Designing a minibinder against the UPF0235 protein HMPREF9465_00686

A proline, the first of two in a row, gives a rigid, nonpolar ring to one loop of the chosen site on the UPF0235 protein HMPREF9465_00686 from Sutterellaceae. A second loop offers exposed backbone and two basic side chains, and a nearby helix carries several lysines. All structures and binding effects described here are computed predictions, not measurements.

Target sequence: MPANPESPFTNTSWLTTGKNNAPVIAVHAQPGAKRTAVVGVHGDRLKIALASPPVDGKANATLIKYLSKGLGVSKSSVRLLSGDTSREKRIEVVGLSTDDLLEALKKLLSDG

Starting minibinder, 68 residues: QIYIRPLDANEIYEYMEEVEEVDFDSLSEEEKEVLRKEAAKYKEKYGDEIEGLNFAVNGRLVWFPFSQ

Predicted complex (target, then binder):
Amino acid sequence: MPANPESPFTNTSWLTTGKNNAPVIAVHAQPGAKRTAVVGVHGDRLKIALASPPVDGKANATLIKYLSKGLGVSKSSVRLLSGDTSREKRIEVVGLSTDDLLEALKKLLSDG
Amino acid sequence: QIYIRPLDANEIYEYMEEVEEVDFDSLSEEEKEVLRKEAAKYKEKYGDEIEGLNFAVNGRLVWFPFSQ
């Protein structure tokens, strides 16, 4: 299954630089999964399955914890910029460059 | 005294370091029956939208797919 995680890295339109020069991830969240994981790309968004009921706020907390742990940063470094009640979310990650973030995600997906 | 409810994101992450994940088939018949009843509420509401839900069943984590 890791053979396809490279599809998110072929076109990284889901990753931009925000106003504070910090990376911003455009996410398509998919709650109600057994495990939380990056599962591919949905349009211009990184598709992330979430082991969470489809209830507002709960999916957001799952997403923040998953990314902070996977990227090796504190939870306070991972901020929801938009999409509180939407599957389409924007997540700011402070304390990493865009290149560092890409490398951390590649490692997260290759290790499983 | 079977405590069963779906876990939210915070509960899953807070408890998974200390929570044993078990298969549905390993539950007692009483636990299975209570979980089926509780899960039916969510399957009726969300069954077309999601794959399933994780539940806490007497302090253990159990995945319940809605294809069952």

In the starting model, the binder's Leu53 rests on that proline, the target's Pro53, while its Tyr46 and Ile50 meet the neighbouring Pro54. Binder residues Glu51, Gly52 and Asn54 hydrogen bond to the target backbone at Gly32 and Lys34. The binder's Asp8 and Glu21 form salt bridges with target Lys58 and Arg35, respectively. Each step mutates the binder and is compared with the running best, initially this design.

Step 1. With methionine in place of Leu7 and glutamine in place of Gly52, the design scores below the start. Leu7, in a loop, only grazes target Pro53, whereas Gly52, in the second strand, pairs backbone to backbone with target Gly32. A side chain there might obstruct so close an approach, but the variant has no reliable pose and the two mutations cannot be separated.

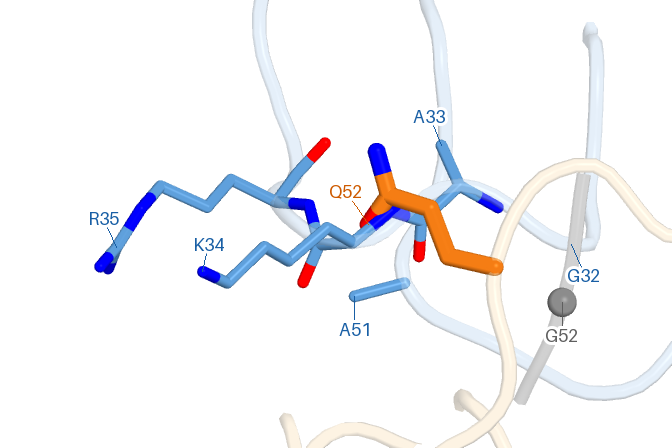
Glutamine in place of Gly52, overlaid on the earlier pose near target Gly32 to Arg35, with the old side chain gray, the new one orange and the target blue. The close-ups each come from a single predicted structure, whose polar contacts are dashed; the text goes by what most predictions agree on, which may be fewer bonds.

Step 2. Phenylalanine in place of Ala9 leaves predicted binding essentially unchanged. The alanine, in the first helix, lies against target Thr62. The model cannot place the variant with confidence, so how the much larger ring is accommodated remains unknown. The starting design stays the running best.

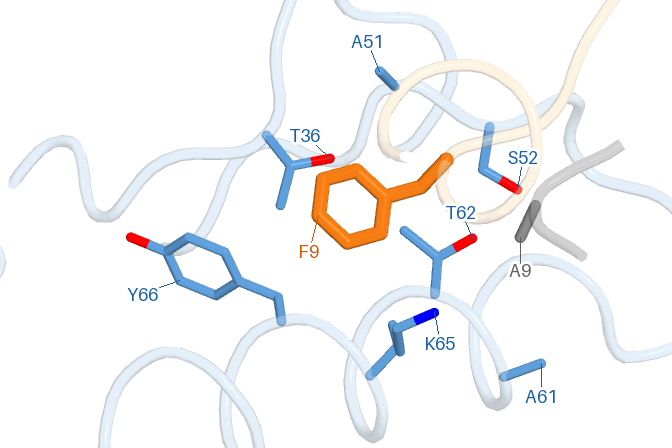
Phenylalanine in place of Ala9, among target residues including Ala51, Thr62 and Lys65.

Step 3. Threonine in place of Ile12, methionine in place of Ile50 and lysine in place of Leu53 together reduce predicted binding. All three original residues make nonpolar contacts with the target: Ile12 with Ala51, Ile50 with Gly32 and Pro54, and Leu53 with Pro53. Polar or charged groups are plausibly poor partners for such surfaces, although no dependable pose emerges to show which mutation matters.

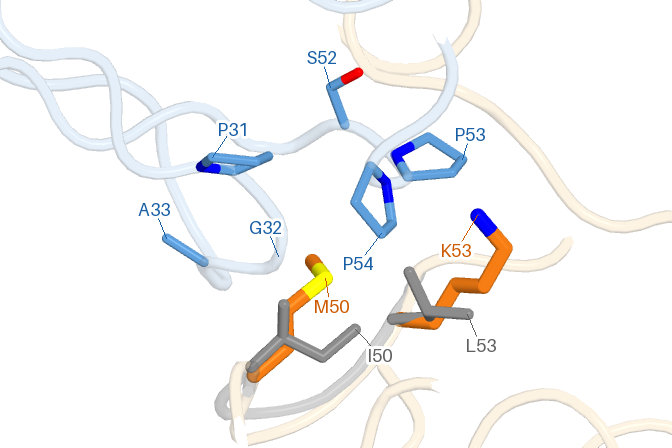
Methionine in place of Ile50 and lysine in place of Leu53, overlaid on the earlier pose near target Gly32, Pro53 and Pro54.

Step 4. Tryptophan in place of Tyr46 makes the modelled interaction much stronger. From the second helix, tyrosine reaches only target Pro54; tryptophan spans Pro53, Pro54 and Val55, and the binder's Glu49 also comes to rest on Pro54. Proline rings stack well against aromatic faces, and the broader indole probably succeeds by covering more of this nonpolar loop. The variant becomes the running best.

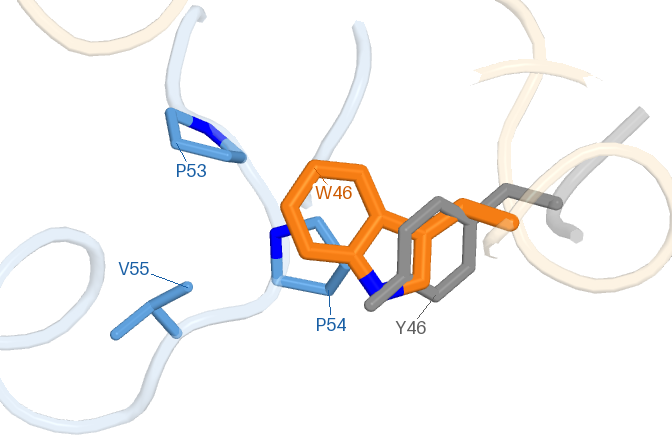
Tryptophan in place of Tyr46, beside target Pro53, Pro54 and Val55.

Step 5. Aspartate in place of Asn10 is predicted to be damaging. Asn10, in the first helix, has no lasting contact with the target in this design, and the aspartate merely brushes target Ala61 and Lys65. The new charge finds no firm partner, but such faint contacts do little to explain the loss.

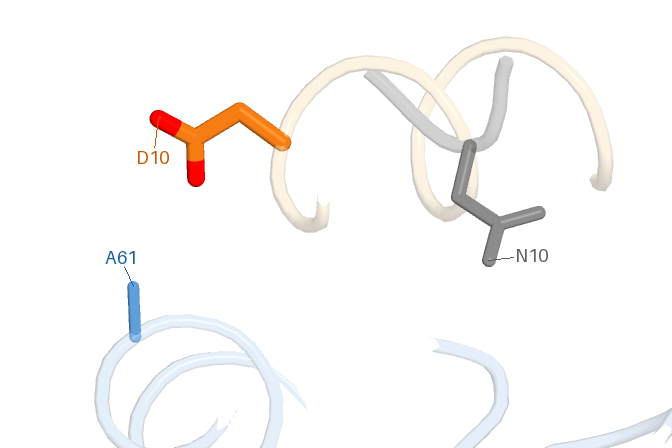
Aspartate in place of Asn10 near target Ala61, with the old binder overlaid on the new pose.

Step 6. Methionine in place of Pro6 scores below the running best. The proline, in the first strand, makes no steady contact, while the methionine reaches target Pro53, and the binder's Glu21 gains a salt bridge with target Lys34. These added contacts do not account for the result; one possible cost is the loss of proline's restraint on the binder backbone.

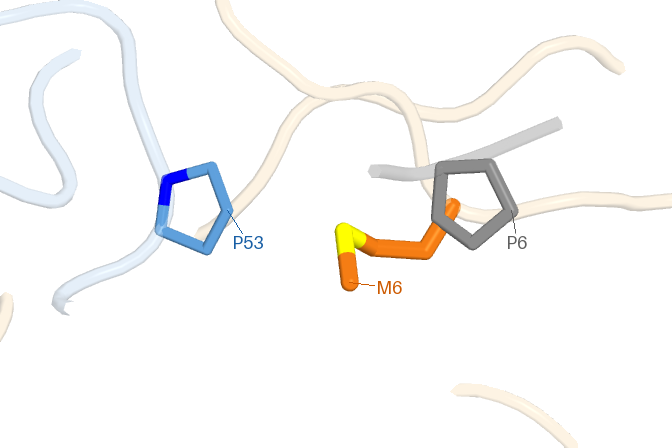
Methionine in place of Pro6, beside target Pro53.

Step 7. When methionine in place of Pro6 is combined with histidine in place of Asn54, predicted binding is improved. Met6 again lies on target Pro53. His54, in the second strand, keeps the asparagine's hydrogen bond to the backbone of target Lys34 and also packs against that residue. Since the methionine alone is unfavourable, the gain appears to depend on the histidine, whose flat ring offers both a polar group and a packing surface. Both mutations are carried forward.

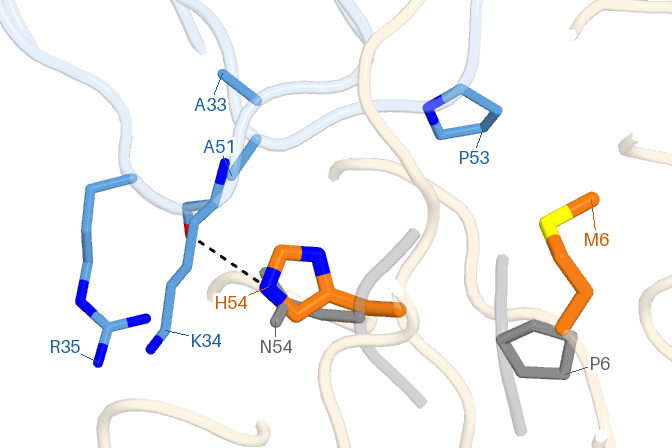
Histidine in place of Asn54 and methionine in place of Pro6, with target Ala33, Lys34, Arg35, Ala51 and Pro53.

Step 8. Tyrosine in place of Trp63 is predicted to be tolerated, with no clear gain. In the third strand, tryptophan covers target Gly32, Ala33 and Lys34; tyrosine keeps the latter two and hydrogen bonds to the Gly32 backbone. The binder's Asp23 gains a salt bridge with target Lys34, but its Glu51 loses a backbone bond to Gly32. These changes seem to cancel, and Trp63 is retained.

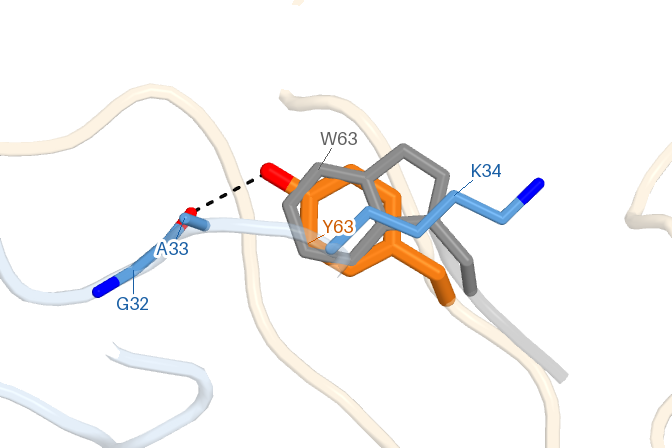
Tyrosine in place of Trp63, beside target Gly32, Ala33 and Lys34.

Step 9. With phenylalanine in place of Ile12, the modelled interaction gets much weaker. Both side chains reach from the first helix to target Ala51, but in the variant the binder's Met16 loses its contact with target Arg35. The ring may be too bulky for this space, shifting the helix enough to disturb packing one turn away.

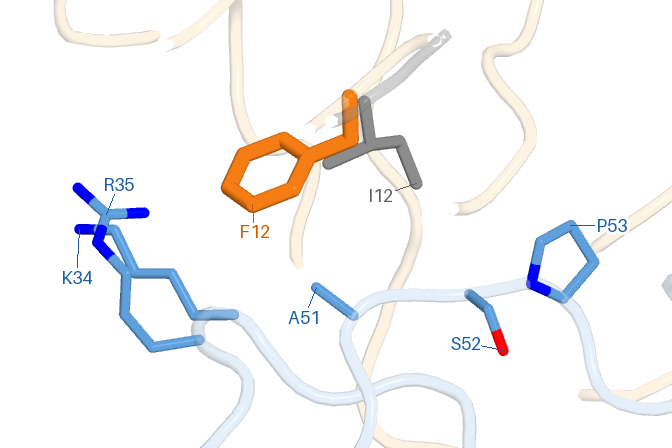
Phenylalanine in place of Ile12, among target residues including Arg35, Ala51 and Pro53.

Step 10. Glutamine in place of His54 sharply reduces predicted binding. The hydrogen bond to the backbone of target Lys34 survives, but the packing against that residue disappears. As with the original asparagine, an amide supplies only the polar contact, which supports the inference that histidine's ring contributes something of its own.

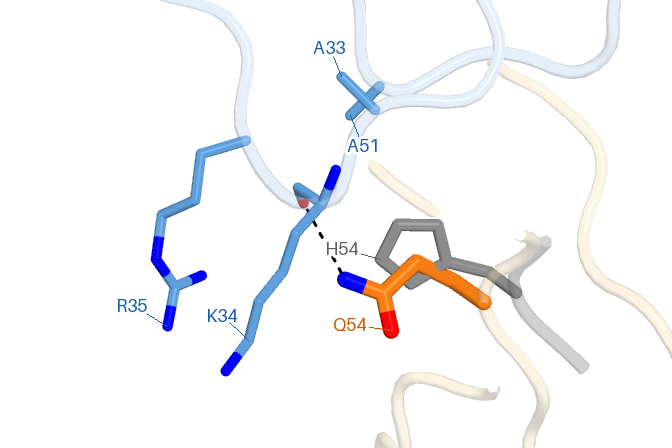
Glutamine in place of His54, with target Ala33, Lys34, Arg35 and Ala51.

Step 11. A variant with glutamine in place of Asn10, leucine in place of Gly52 and valine in place of Leu53 scores far below the running best. In that design Asn10 now hydrogen bonds to target Lys65, Gly52 pairs with target Gly32, and Leu53 covers target Pro53. The variant's placement is uncertain. Crowding at position 52 would agree with step 1, though the other two mutations could equally contribute.

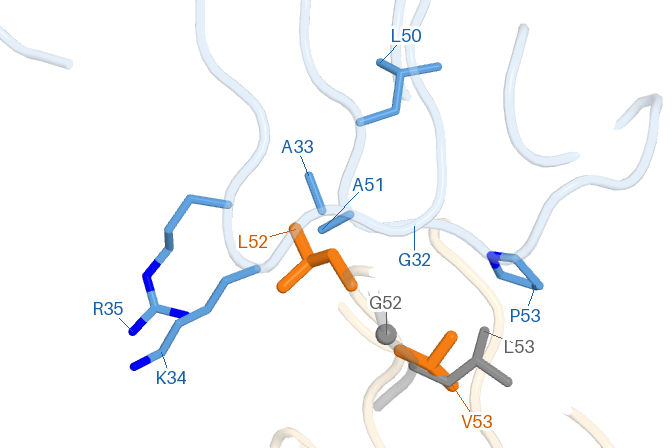
Leucine in place of Gly52 and valine in place of Leu53, overlaid on the earlier pose near target Gly32, Ala33 and Pro53.

Step 12. Histidine in place of Ala9, together with aspartate in place of Trp46, is predicted to be severely damaging. Beforehand, Ala9 sits against target Ser52 and Trp46 against the two target prolines; afterwards, no trustworthy pose is found. Exchanging the indole for a small, charged group is the likelier cause in view of step 4, but neither mutation is tested alone.

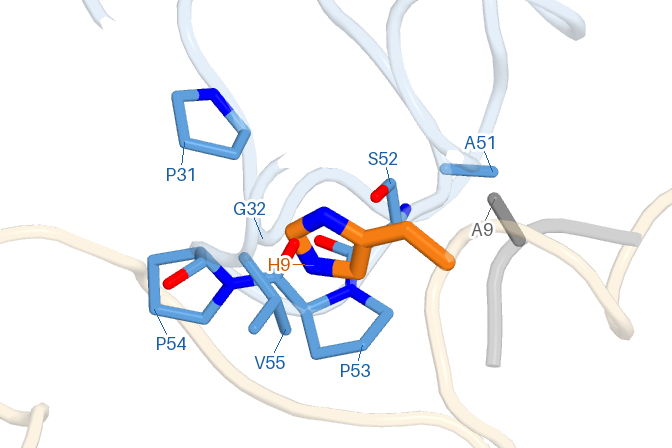
Histidine in place of Ala9, overlaid on the earlier pose near target Ala51, Ser52 and Pro53.

Step 13. Leucine in place of Ile50 and valine in place of Glu51 greatly weaken the modelled interaction. Within this binder loop, Ile50 fits against target Pro31, Gly32 and Pro54, and the backbone of Glu51 bonds to target Gly32. Altered branching at either position might distort the loop, although the variant is too uncertainly placed to confirm this.

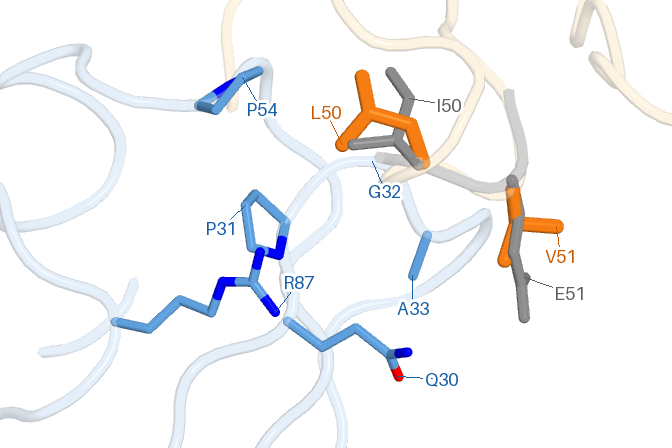
Leucine in place of Ile50 and valine in place of Glu51, near target Pro31, Gly32, Pro54 and Arg87.

Step 14. With valine in place of Ala9 and tyrosine in place of His54, predicted binding is greatly reduced. Position 9 trades target Ser52 for Pro53 and Lys58, and Tyr54 keeps both the hydrogen bond and the packing at target Lys34. Elsewhere, binder Met16 parts from target Arg35, and binder Trp63 from target Gly32. Either larger side chain may displace the binder, so preserving local contacts appears insufficient.

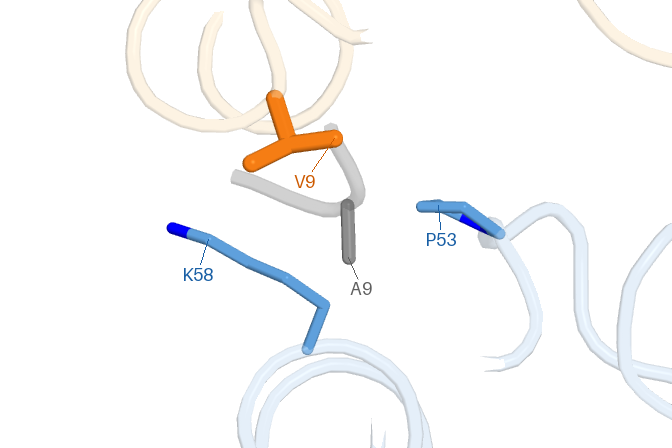
Valine in place of Ala9 near target Pro53 and Lys58, with the old binder overlaid on the new pose.

Step 15. Glycine in place of Ala9, aspartate in place of Asn10 and tyrosine in place of Trp63 together score above the running best. Gly9 only skims the target where alanine packed on Ser52, and Asp10 turns a hydrogen bond with target Lys65 into a salt bridge. Tyr63 repeats the exchanges of step 8, including the Asp23 bridge, while binder Asp8 gains contact with target Pro53. Singly, in earlier backgrounds, the aspartate is unfavourable and the tyrosine neutral. Glycine may let the helix settle so that the charges pair, but its role is not isolated. All three are carried forward.

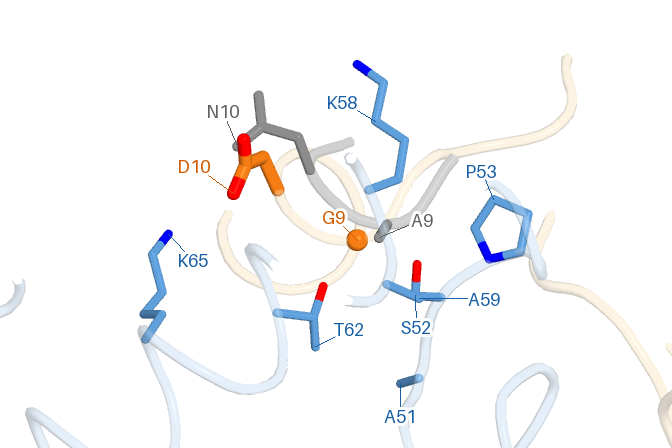
Glycine in place of Ala9 and aspartate in place of Asn10, among target residues including Ser52, Pro53, Thr62 and Lys65.

Step 16. Predicted binding is about the same with aspartate in place of Glu49. The shorter side chain, in the second helix, no longer touches target Pro54, but the backbone hydrogen bond to target Arg87 persists. That packing contact therefore seems to matter little. The running best keeps Glu49.

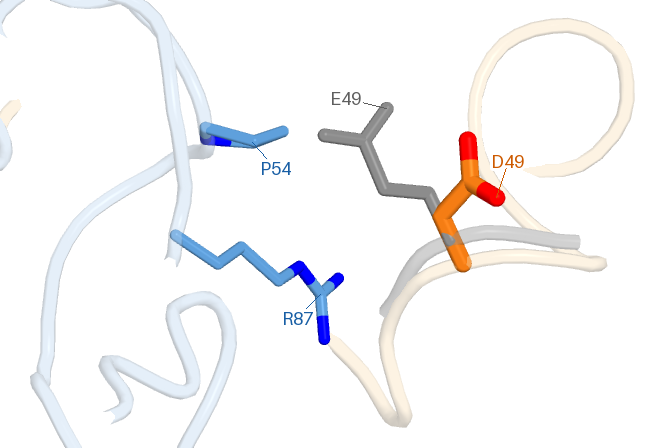
Aspartate in place of Glu49, with target Pro54 and Arg87.

Step 17. Valine in place of Met16 and phenylalanine in place of Glu49 score far below the running best. Val16, in the first helix, falls short of target Arg35, on which methionine rests. Phe49 keeps the backbone bond to target Arg87 but leaves Pro54, and binder Asp23 loses its bridge to target Lys34. Because step 16 gives up the Pro54 contact harmlessly, the shortened residue 16 or the lost acidic charge is a more plausible explanation.

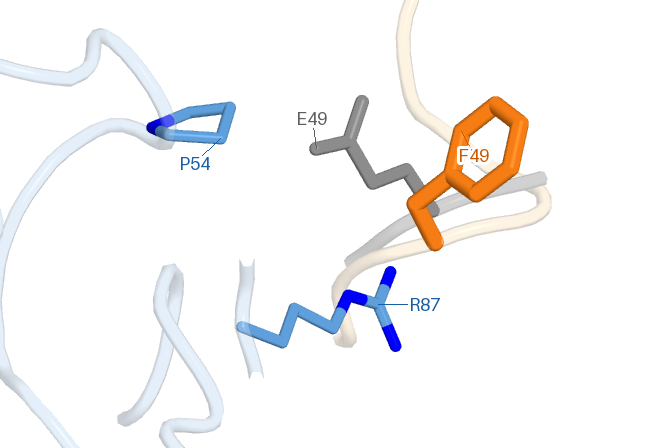
Phenylalanine in place of Glu49, with target Pro54 and Arg87.

Step 18. Tyrosine in place of Leu7, aspartate in place of Met16 and isoleucine in place of His54 make the modelled interaction far weaker. Position 7 still just grazes target Pro53, but Asp16 makes no steady contact with target Arg35, despite their opposite charges. Ile54 cannot form histidine's hydrogen bond and only brushes target Lys34 and Ala51, against which the ring packs. Binder Asp10 and Glu21 lose their salt bridges and Ile12 leaves target Ala51, a broad loosening that cannot be assigned to one mutation.

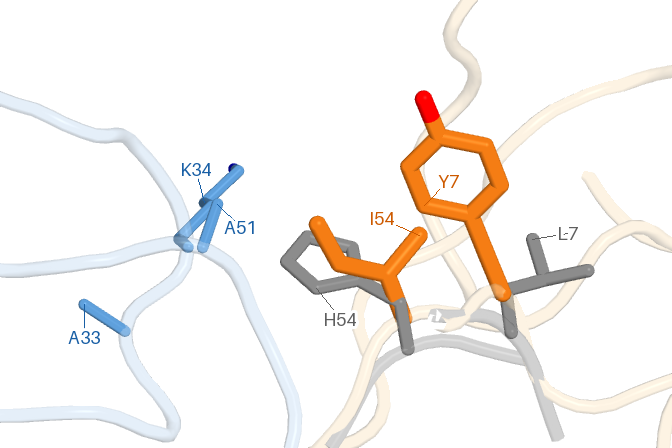
Isoleucine in place of His54 and tyrosine in place of Leu7, with target Ala33, Lys34 and Ala51.

Step 19. Asparagine in place of Ile12 reduces predicted binding. The polar side chain fails to hold isoleucine's contact with target Ala51, and binder His54 loses its own contact there. Taken with step 9, this suggests that the position needs a nonpolar side chain of moderate size.

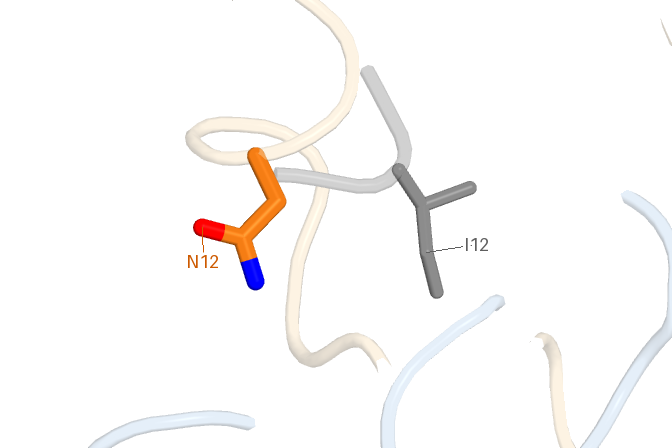
Asparagine in place of Ile12, with the old binder overlaid on the new pose and no target residue close enough to be drawn.

The overall best design is that of step 15, carrying Met6, Gly9, Asp10, Trp46, His54 and Tyr63. It scores far above the start, and its interface is predicted with confidence.

Final minibinder: QIYIRMLDGDEIYEYMEEVEEVDFDSLSEEEKEVLRKEAAKYKEKWGDEIEGLHFAVNGRLVYFPFSQ

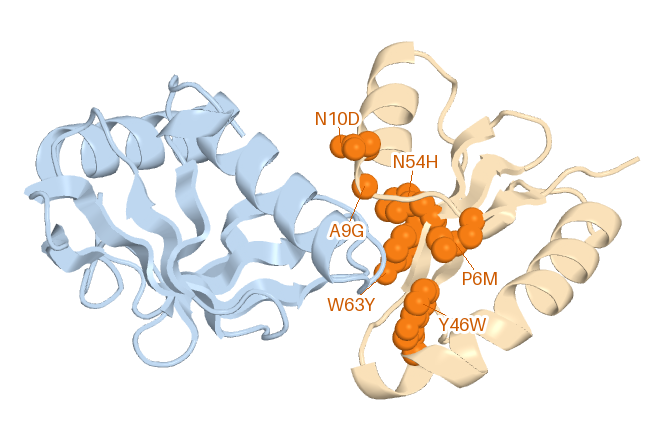
The whole final complex, with the target pale blue, the binder pale orange and the side chains that differ from the start as orange spheres.

Against this target, the predictions most clearly favour three features of the binder: a broad aromatic at position 46 over target Pro53, Pro54 and Val55; histidine at 54, both hydrogen bonding to and packing against target Lys34; and a medium-sized aliphatic residue at 12 against target Ala51. They also favour keeping Ile50 and Leu53 on the target prolines, Gly52 paired with target Gly32, and the long Met16 on target Arg35, although these are only ever mutated alongside other positions. Around this core, binder Asp8, Asp10, Glu21 and Asp23 pair with target Lys58, Lys65, Arg35 and Lys34, respectively. Either tryptophan or tyrosine serves at 63, and either acidic residue at 49.

The models argue against a bulky ring or a polar amide at 12, an amide at 54 and, less certainly, any side chain at 52 or a charge facing the prolines. Met6 and Asp10 are favoured only in combination with other mutations, so neither an extra contact nor a complementary charge should be expected to improve binding by itself.